Designing a nanobody against NrdR

The target is the transcriptional repressor NrdR from Fusobacterium nucleatum subsp. nucleatum.

Target sequence: MKCPFCSSEDTKVVDSRTTIDGSTKRRRECNNCLKRFSTYERFEESPIYVVKKDNRRVKYDREKLLRGLTFATAKRNVSREELDKIITDIERSLQNSLISEISSKDLGEKVLEKLRELDQVAYVRFASVYKEFDDIKSFIEIVEEIKKD

Starting nanobody, numbered sequentially along the chain: QVQLVETGGGLVQPGGSLRLSCTASGFTDGVSYENWVRQAPGKGLEWLSGIFTRGGSKSYADSVKGRFTISRDNAKNTLYLQMNSLQPDDTAVYFCARFVFELEGGKVEITDYWGQGTQVTVSS

Predicted starting complex, target first:
Amino acid sequence: MKCPFCSSEDTKVVDSRTTIDGSTKRRRECNNCLKRFSTYERFEESPIYVVKKDNRRVKYDREKLLRGLTFATAKRNVSREELDKIITDIERSLQNSLISEISSKDLGEKVLEKLRELDQVAYVRFASVYKEFDDIKSFIEIVEEIKKD
Amino acid sequence: QVQLVETGGGLVQPGGSLRLSCTASGFTDGVSYENWVRQAPGKGLEWLSGIFTRGGSKSYADSVKGRFTISRDNAKNTLYLQMNSLQPDDTAVYFCARFVFELEGGKVEITDYWGQGTQVTVSS
Repeated sequence: MKCPFCSSEDTKVVDSRTTIDGSTKRRRECNNCLKRFSTYERFEESPIYVVKKDNRRVKYDREKLLRGLTFATAKRNVSREELDKIITDIERSLQNSLISEISSKDLGEKVLEKLRELDQVAYVRFASVYKEFDDIKSFIEIVEEIKKD
Repeated sequence: QVQLVETGGGLVQPGGSLRLSCTASGFTDGVSYENWVRQAPGKGLEWLSGIFTRGGSKSYADSVKGRFTISRDNAKNTLYLQMNSLQPDDTAVYFCARFVFELEGGKVEITDYWGQGTQVTVSS
């Protein structure tokens, strides 16, 4: 570990502790300038990108996925905790496979699998939107446009 | 007293064709998305195709794209599914489902209506 004050590579750990969030805090001392500093070790999250039908790469957005699931489960007996679990299971699956990119189609199929087990009507709603429109926002725009005429 | 009634199911040989109909009655004017959904023996629901009651936008599941065609006769308030090149794994109860959308204060509300289903059996 380089010293942040003098750039010496000759530094040592003098104390290590686990923090409340589970990361490791290390107190370090530079043998060259004798200054002390703290470092933290945390799990590094690699970003995941969604590849759209037009080949655009968009950063995975948990909140966008949650909005689509909330629409699909409107007036259904599905709790917010159940939706969060679906999203967390999908995110864990992607992280464990070390994938940095997933197609919009493949992500949608993962969601449909989980919804089919949870509520089949919500599955049908999500499938009907996903297959043509890629997201709930595009579908709602068409509904609004038809309503206005 | 809203109602969806499916007709046109039956027994057909592999490679054959059937046309399903779904007649809607009792619905107030509104934005609706009409769907065909099937349930094979011992399995869950499978969405197949959908169409808006206005605007004519259509969509299909990959499993039926190219073989099935959704259409609508607005004067008769009737939804159709033309099924070609039928195979034994197309055997199922076929449902029509209507998603009615209401826009209130910038919020979208959905109400689902389902028919009773019609049996399609593909067997030699």

Every structure here, and every gain, loss or tie, is computed rather than measured.

Round 1. What happens when the nanobody receives Tyr33Glu, Asn35Tyr and Ile110Leu? Result: It scores far below the starting design, which remains the template. Tyr33 had rested against target Ser128 and Phe139, and Ile110 against target Phe71 and Arg125. The variant has no reliable placement. A charge near a hydrophobic patch may be costly, but the three replacements cannot be separated.

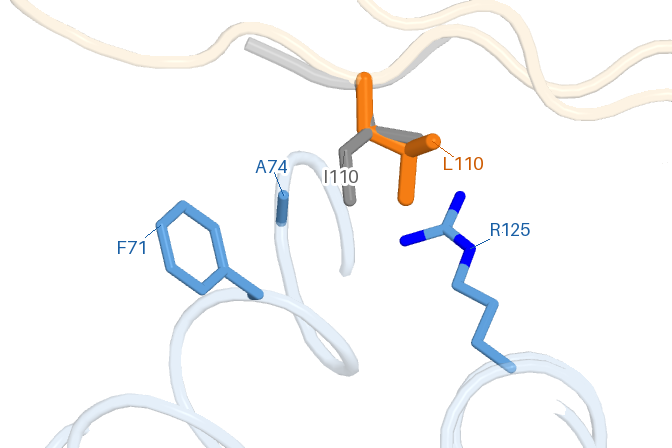
Ile110Leu beside target Phe71, Ala74 and Arg125, with the old side chain gray, the new one orange and target residues blue. These views use one predicted model apiece and draw its polar contacts as dashes; the text counts only contacts that most of the models share.

Round 2. How do Val31Thr, Phe52Leu and Asp112Ile fare? Result: The variant is predicted to bind far worse, and its position is uncertain. In the template, Val31 and Phe52 cover target Val143 and Ile146, while Asp112 forms a salt bridge with target Arg125. Removing that charge or reducing the hydrophobic cover could explain the drop.

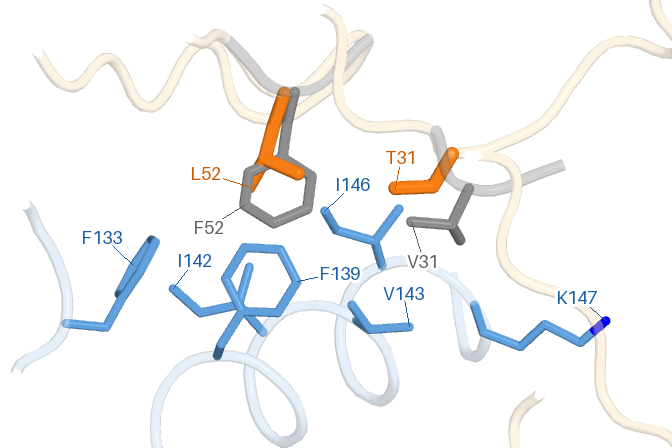
Phe52Leu and Val31Thr, overlaid on the template's pose, near target Phe139, Val143 and Ile146.

Round 3. What about Phe99Leu and Val108Tyr, both in CDR3? Result: The pair scores above the template and is carried forward. Leu99 keeps target Arg125 but gives up Val124. Where valine reached only target Ile140, Tyr108 also meets Val143 and Glu144, and framework Trp47 gains packing against target Tyr123. Wider coverage of the helix plausibly helps.

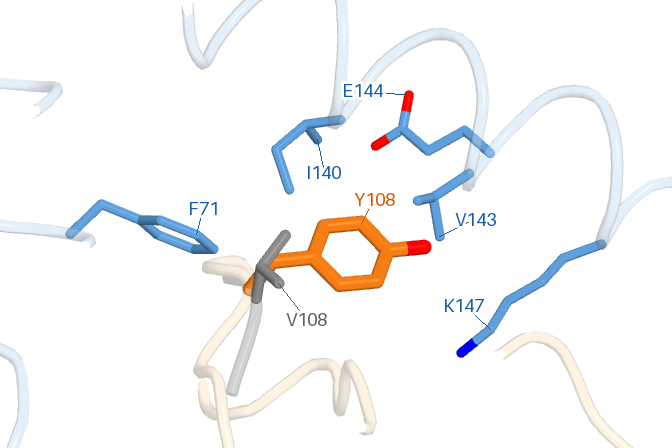
Val108Tyr against target Ile140, Val143 and Glu144.

Round 4. Where do Val31Tyr, Tyr108Phe and Asp112Ser lead? Result: The design scores far below the template, with no dependable model of the complex. Serine cannot maintain the salt bridge to target Arg125, echoing round 2, although Tyr31 might also crowd the helix that valine touched.

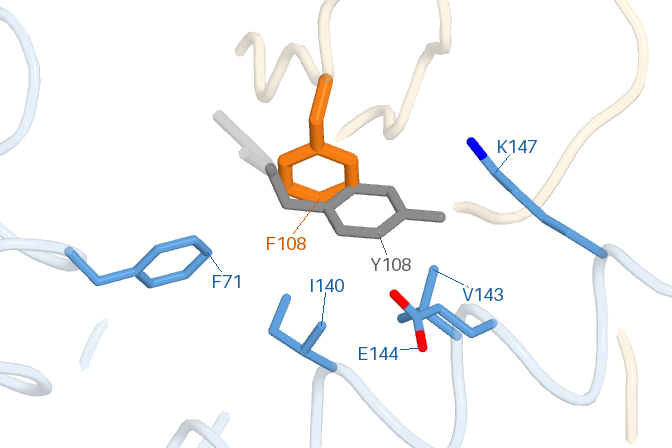
Tyr108Phe, overlaid on the template's pose, near target Ile140, Val143 and Glu144.

Round 5. What follows from Val31Pro, Phe52Trp and Ser57Gly? Result: Predicted binding is about the same, so the template stays. Pro31 preserves valine's contacts with target Val143, Ile146 and Lys147. Trp52 loses target Phe133 but keeps the rest of its patch, suggesting that these nonpolar side chains do similar jobs.

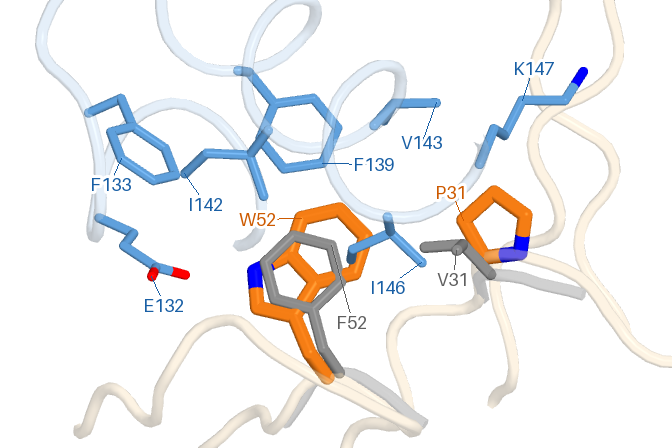
Phe52Trp and Val31Pro near target Phe139, Ile142, Val143 and Ile146.

Round 6. How does the nanobody respond to Gly55Ile, Ser59Gly and Asp112Gly? Result: It is predicted to bind far worse and cannot be placed with confidence. The glycines remove the side chains that met target Glu132 and Arg125. The missing salt bridge is again a suspect, as is extra loop flexibility.

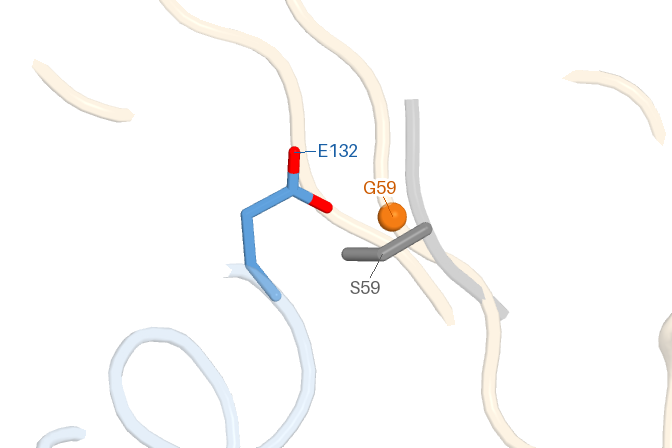
Ser59Gly beside target Glu132.

Round 7. What would you expect of Tyr33Ile, Gly56Ser and Glu102Tyr? Result: This design is predicted to bind better and becomes the template. Ile33 retains target Ser128 and Phe139 and adds Val129, a natural partner for a branched hydrocarbon. Ser56 makes no lasting contact, and Tyr102 only grazes target Lys75. The added packing may contribute, though it is not tested alone.

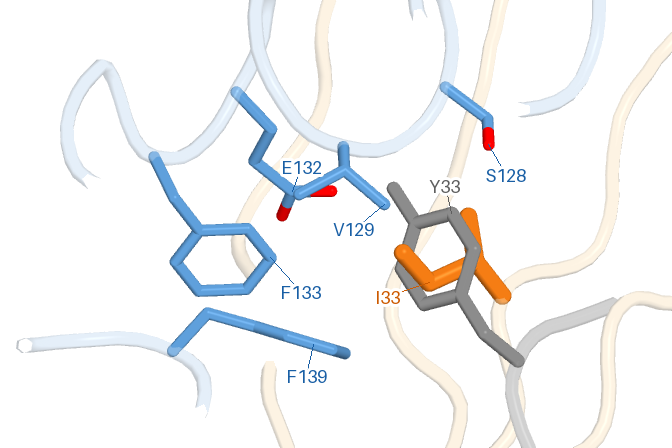
Tyr33Ile among target Ser128, Val129 and Phe139.

Round 8. What do Ser57Leu, Tyr108Gln and Asp112Ser do together? Result: They score far below the template and leave the binding arrangement unresolved. Ser57 had touched target Glu132, and glutamine removes the ring lying over target Ile140 and Val143. Once more, a large fall accompanies loss of the charge at binder position 112.

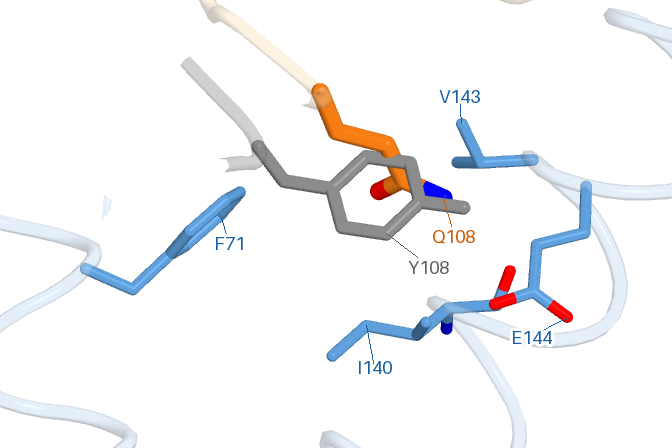
Tyr108Gln, overlaid on the template's pose, near target Ile140, Val143 and Glu144.

Round 9. How do Phe101Trp and Leu103Asp compare with the template? Result: They score about level and are set aside. Trp101 adds target Val129 and Val143 to Phe71 and Phe139, but binder Tyr108 loses Val143, so packing may simply be redistributed. Either residue at position 103 only brushes target Lys147.

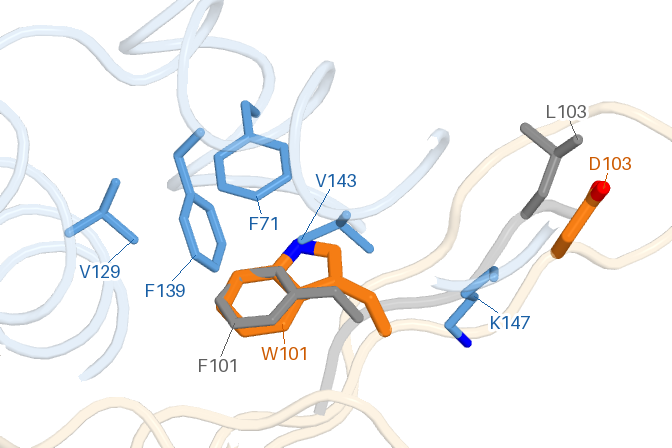
Phe101Trp and Leu103Asp near target Phe71, Val129, Val143 and Lys147.

Round 10. What comes of Ile33Arg, Tyr102Thr and Tyr108Val? Result: Predicted binding hardly moves, and the template stands. Arg33 trades hydrophobic packing for a salt bridge with target Glu132 and a hydrogen bond to the backbone of target Ser128. Thr102 stays marginal, and Val108 holds only target Ile140. Polar gains may offset the lost packing.

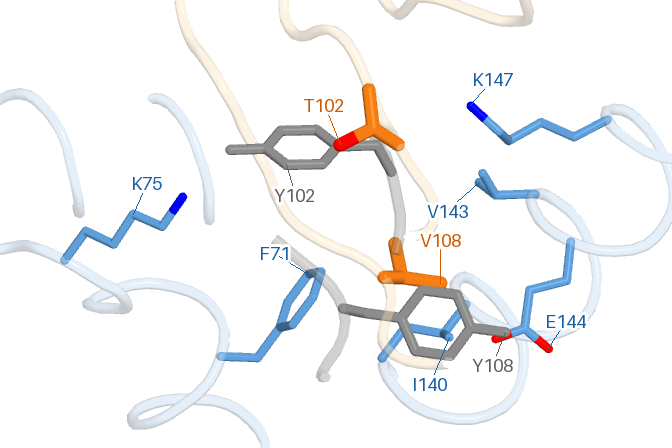
Tyr108Val and Tyr102Thr near target Lys75, Ile140, Val143 and Lys147.

Round 11. And Gly30Asp, Phe52Trp and Tyr108Leu? Result: The variant roughly ties with the template and is not kept. Asp30 makes no stable contact, Trp52 leaves target Phe139, Ile142 and Ile146, and Leu108 settles against target Phe71 and Val143. The contacts do not explain why leaving that patch costs so little.

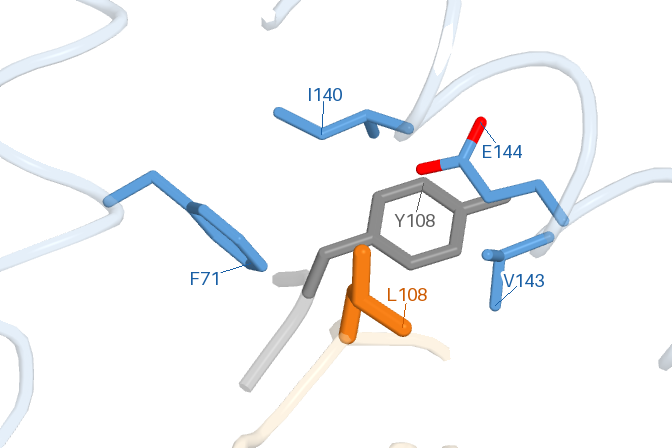
Tyr108Leu near target Phe71, Ile140 and Val143.

Round 12. What is the effect of Ile33Ser with Ser57Tyr? Result: Predicted binding is essentially unchanged, as is the template. Little Ser33 gives up target Val129 and Phe139, while Tyr57 extends beyond target Glu132 to Phe133 and Ile142. One loop may recover what the other loses.

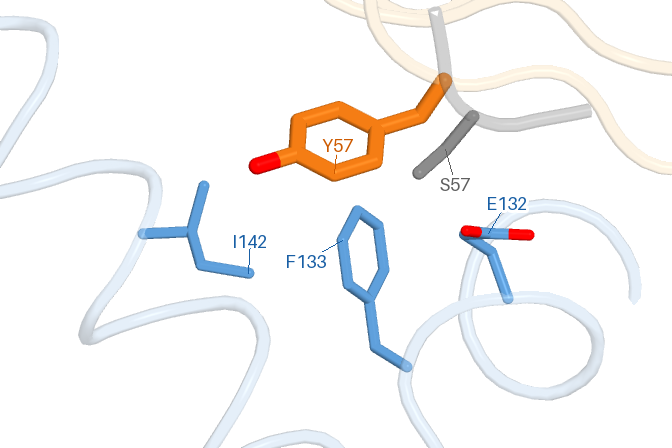
Ser57Tyr beside target Glu132, Phe133 and Ile142.

Round 13. Which way do Val31Leu, Phe52Tyr and Leu99Asp move the design? Result: It scores below the template. Leu31 and Tyr52 both disengage from the target helix around Ile146, with Tyr52 touching target Phe133 instead. Asp99 exchanges packing against target Arg125 for a hydrogen bond to Ser128, which may not repay the lost nonpolar contact.

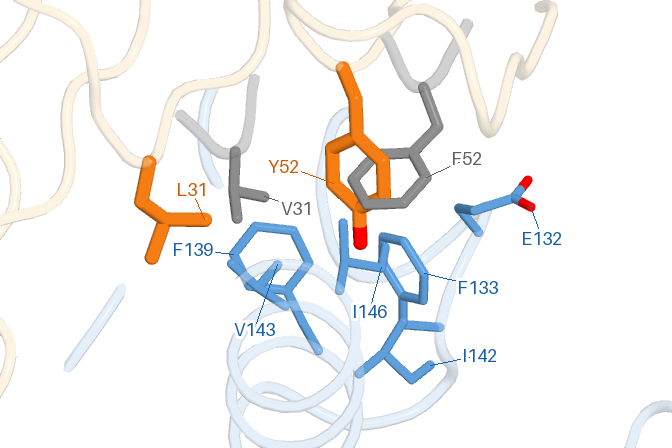
Phe52Tyr and Val31Leu near target Phe133, Val143 and Ile146.

Round 14. What if the replacements are Leu99Asn and Asp112Glu? Result: The pair is predicted to bind worse. Glu112 preserves the bridge to target Arg125 and adds contact with Val121. Asn99, like aspartate before it, leaves target Arg125 to bond with Ser128. This suggests that position 99 prefers a nonpolar side chain, though the longer acid could also matter.

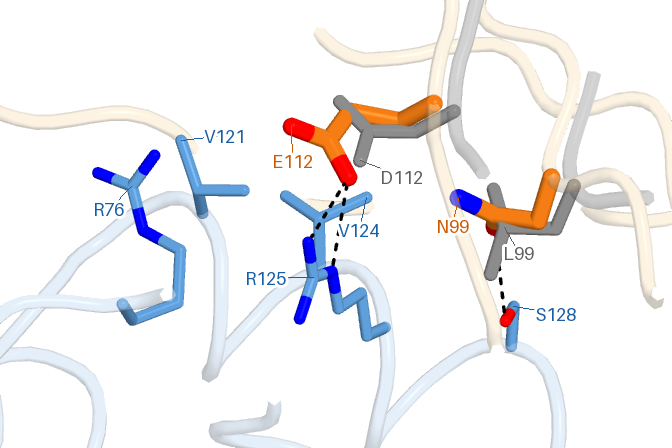
Asp112Glu and Leu99Asn near target Val121, Arg125 and Ser128.

Round 15. How do Val31Pro, Thr53Ser and Lys107Arg turn out? Result: The combination scores above the template and takes its place. Pro31 meets target Val143 and Ile146 as valine did, Ser53 skims Ile146, and Arg107 has no stable partner. Binder Phe52 and Arg54 lose target Ile142 and Ile146, respectively. These contacts offer no clear explanation, although proline might stiffen CDR1 usefully.

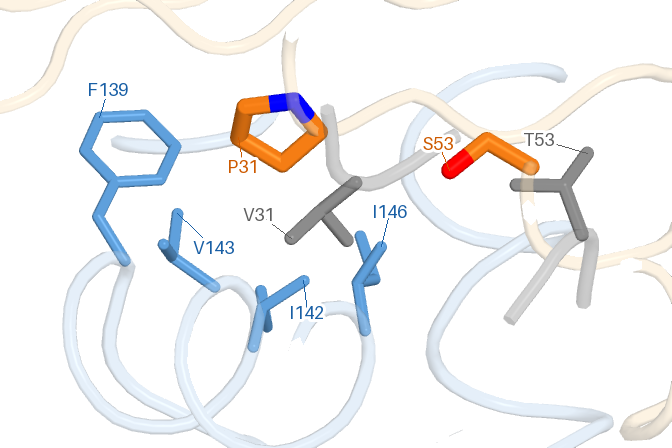
Val31Pro and Thr53Ser near target Val143 and Ile146.

Round 16. What do you predict for Ile33Val, Asn35Met and Ser56Val? Result: They score far below the template. There, Ile33 now rests against target Ile146, and Ser56 makes a backbone hydrogen bond to target Asp149. Both contacts disappear, and the new packing of Val33 and Met35 around target Ser128 apparently fails to compensate.

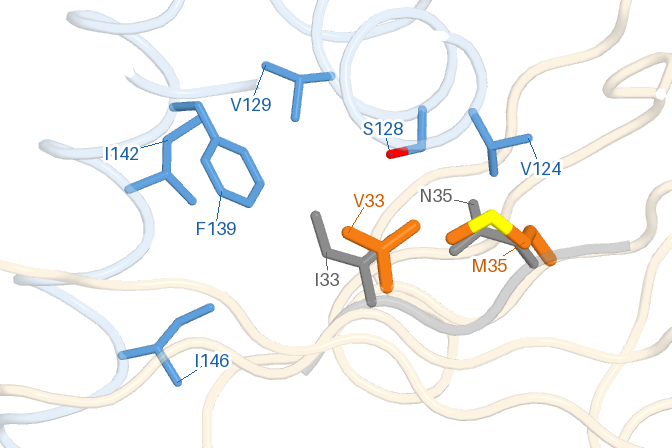
Ile33Val and Asn35Met near target Ser128, Phe139 and Ile146.

Round 17. What happens with Phe52Asn, Lys58His and Tyr108Phe? Result: The nanobody is predicted to bind worse. Phe52 had spanned target Glu132, Phe133, Glu145, Ile146 and Asp149, whereas Asn52 reaches only Glu132, hydrogen-bonding to it. Phe108 swaps target Phe139 and Ile140 for Phe71, and His58 is out of contact. Losing the broad aromatic surface at position 52 is a plausible cause.

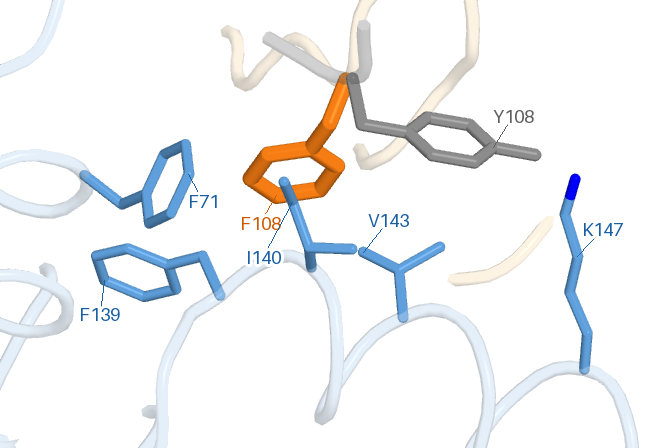
Tyr108Phe among target Phe71, Phe139, Ile140 and Val143.

The best design is the template from round 15, which scores far above the start. It carries Val31Pro, Tyr33Ile, Thr53Ser, Gly56Ser, Phe99Leu, Glu102Tyr, Lys107Arg and Val108Tyr.

Final sequence: QVQLVETGGGLVQPGGSLRLSCTASGFTDGPSIENWVRQAPGKGLEWLSGIFSRGSSKSYADSVKGRFTISRDNAKNTLYLQMNSLQPDDTAVYFCARLVFYLEGGRYEITDYWGQGTQVTVSS

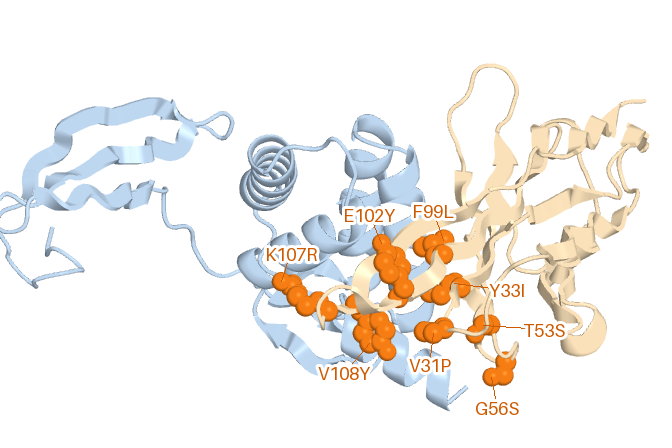
The final complex, with the target pale blue, the nanobody pale orange and side chains that differ from the start as orange spheres.

So what does NrdR want from a binder? The predictions favor hydrophobic cover over target Phe71 and the helix face from Phe139 to Ile146, supplied by binder Pro31, Ile33, Phe52, Phe101, Tyr108 and Ile110. They also favor meeting target Arg125 with both an acid, Asp112, and a nonpolar neighbor, Leu99. At the edges, binder Gly55 and Ser56 hydrogen-bond to target Asp149, while Tyr102 and Glu104 engage target Lys75. Framework Val37, Leu45, Trp47 and Trp114 line the target from Gln120 to Lys131, though none was varied.

Since replacements always come in groups, preferences at single positions are inferences. Position 31 appears to suit compact valine or proline, and position 52 phenylalanine or tryptophan. Positions 33 and 108 tolerate some variety when other contacts compensate. The predictions argue against polar residues at 99, smaller side chains at 52 and, most consistently, removing the negative charge at 112.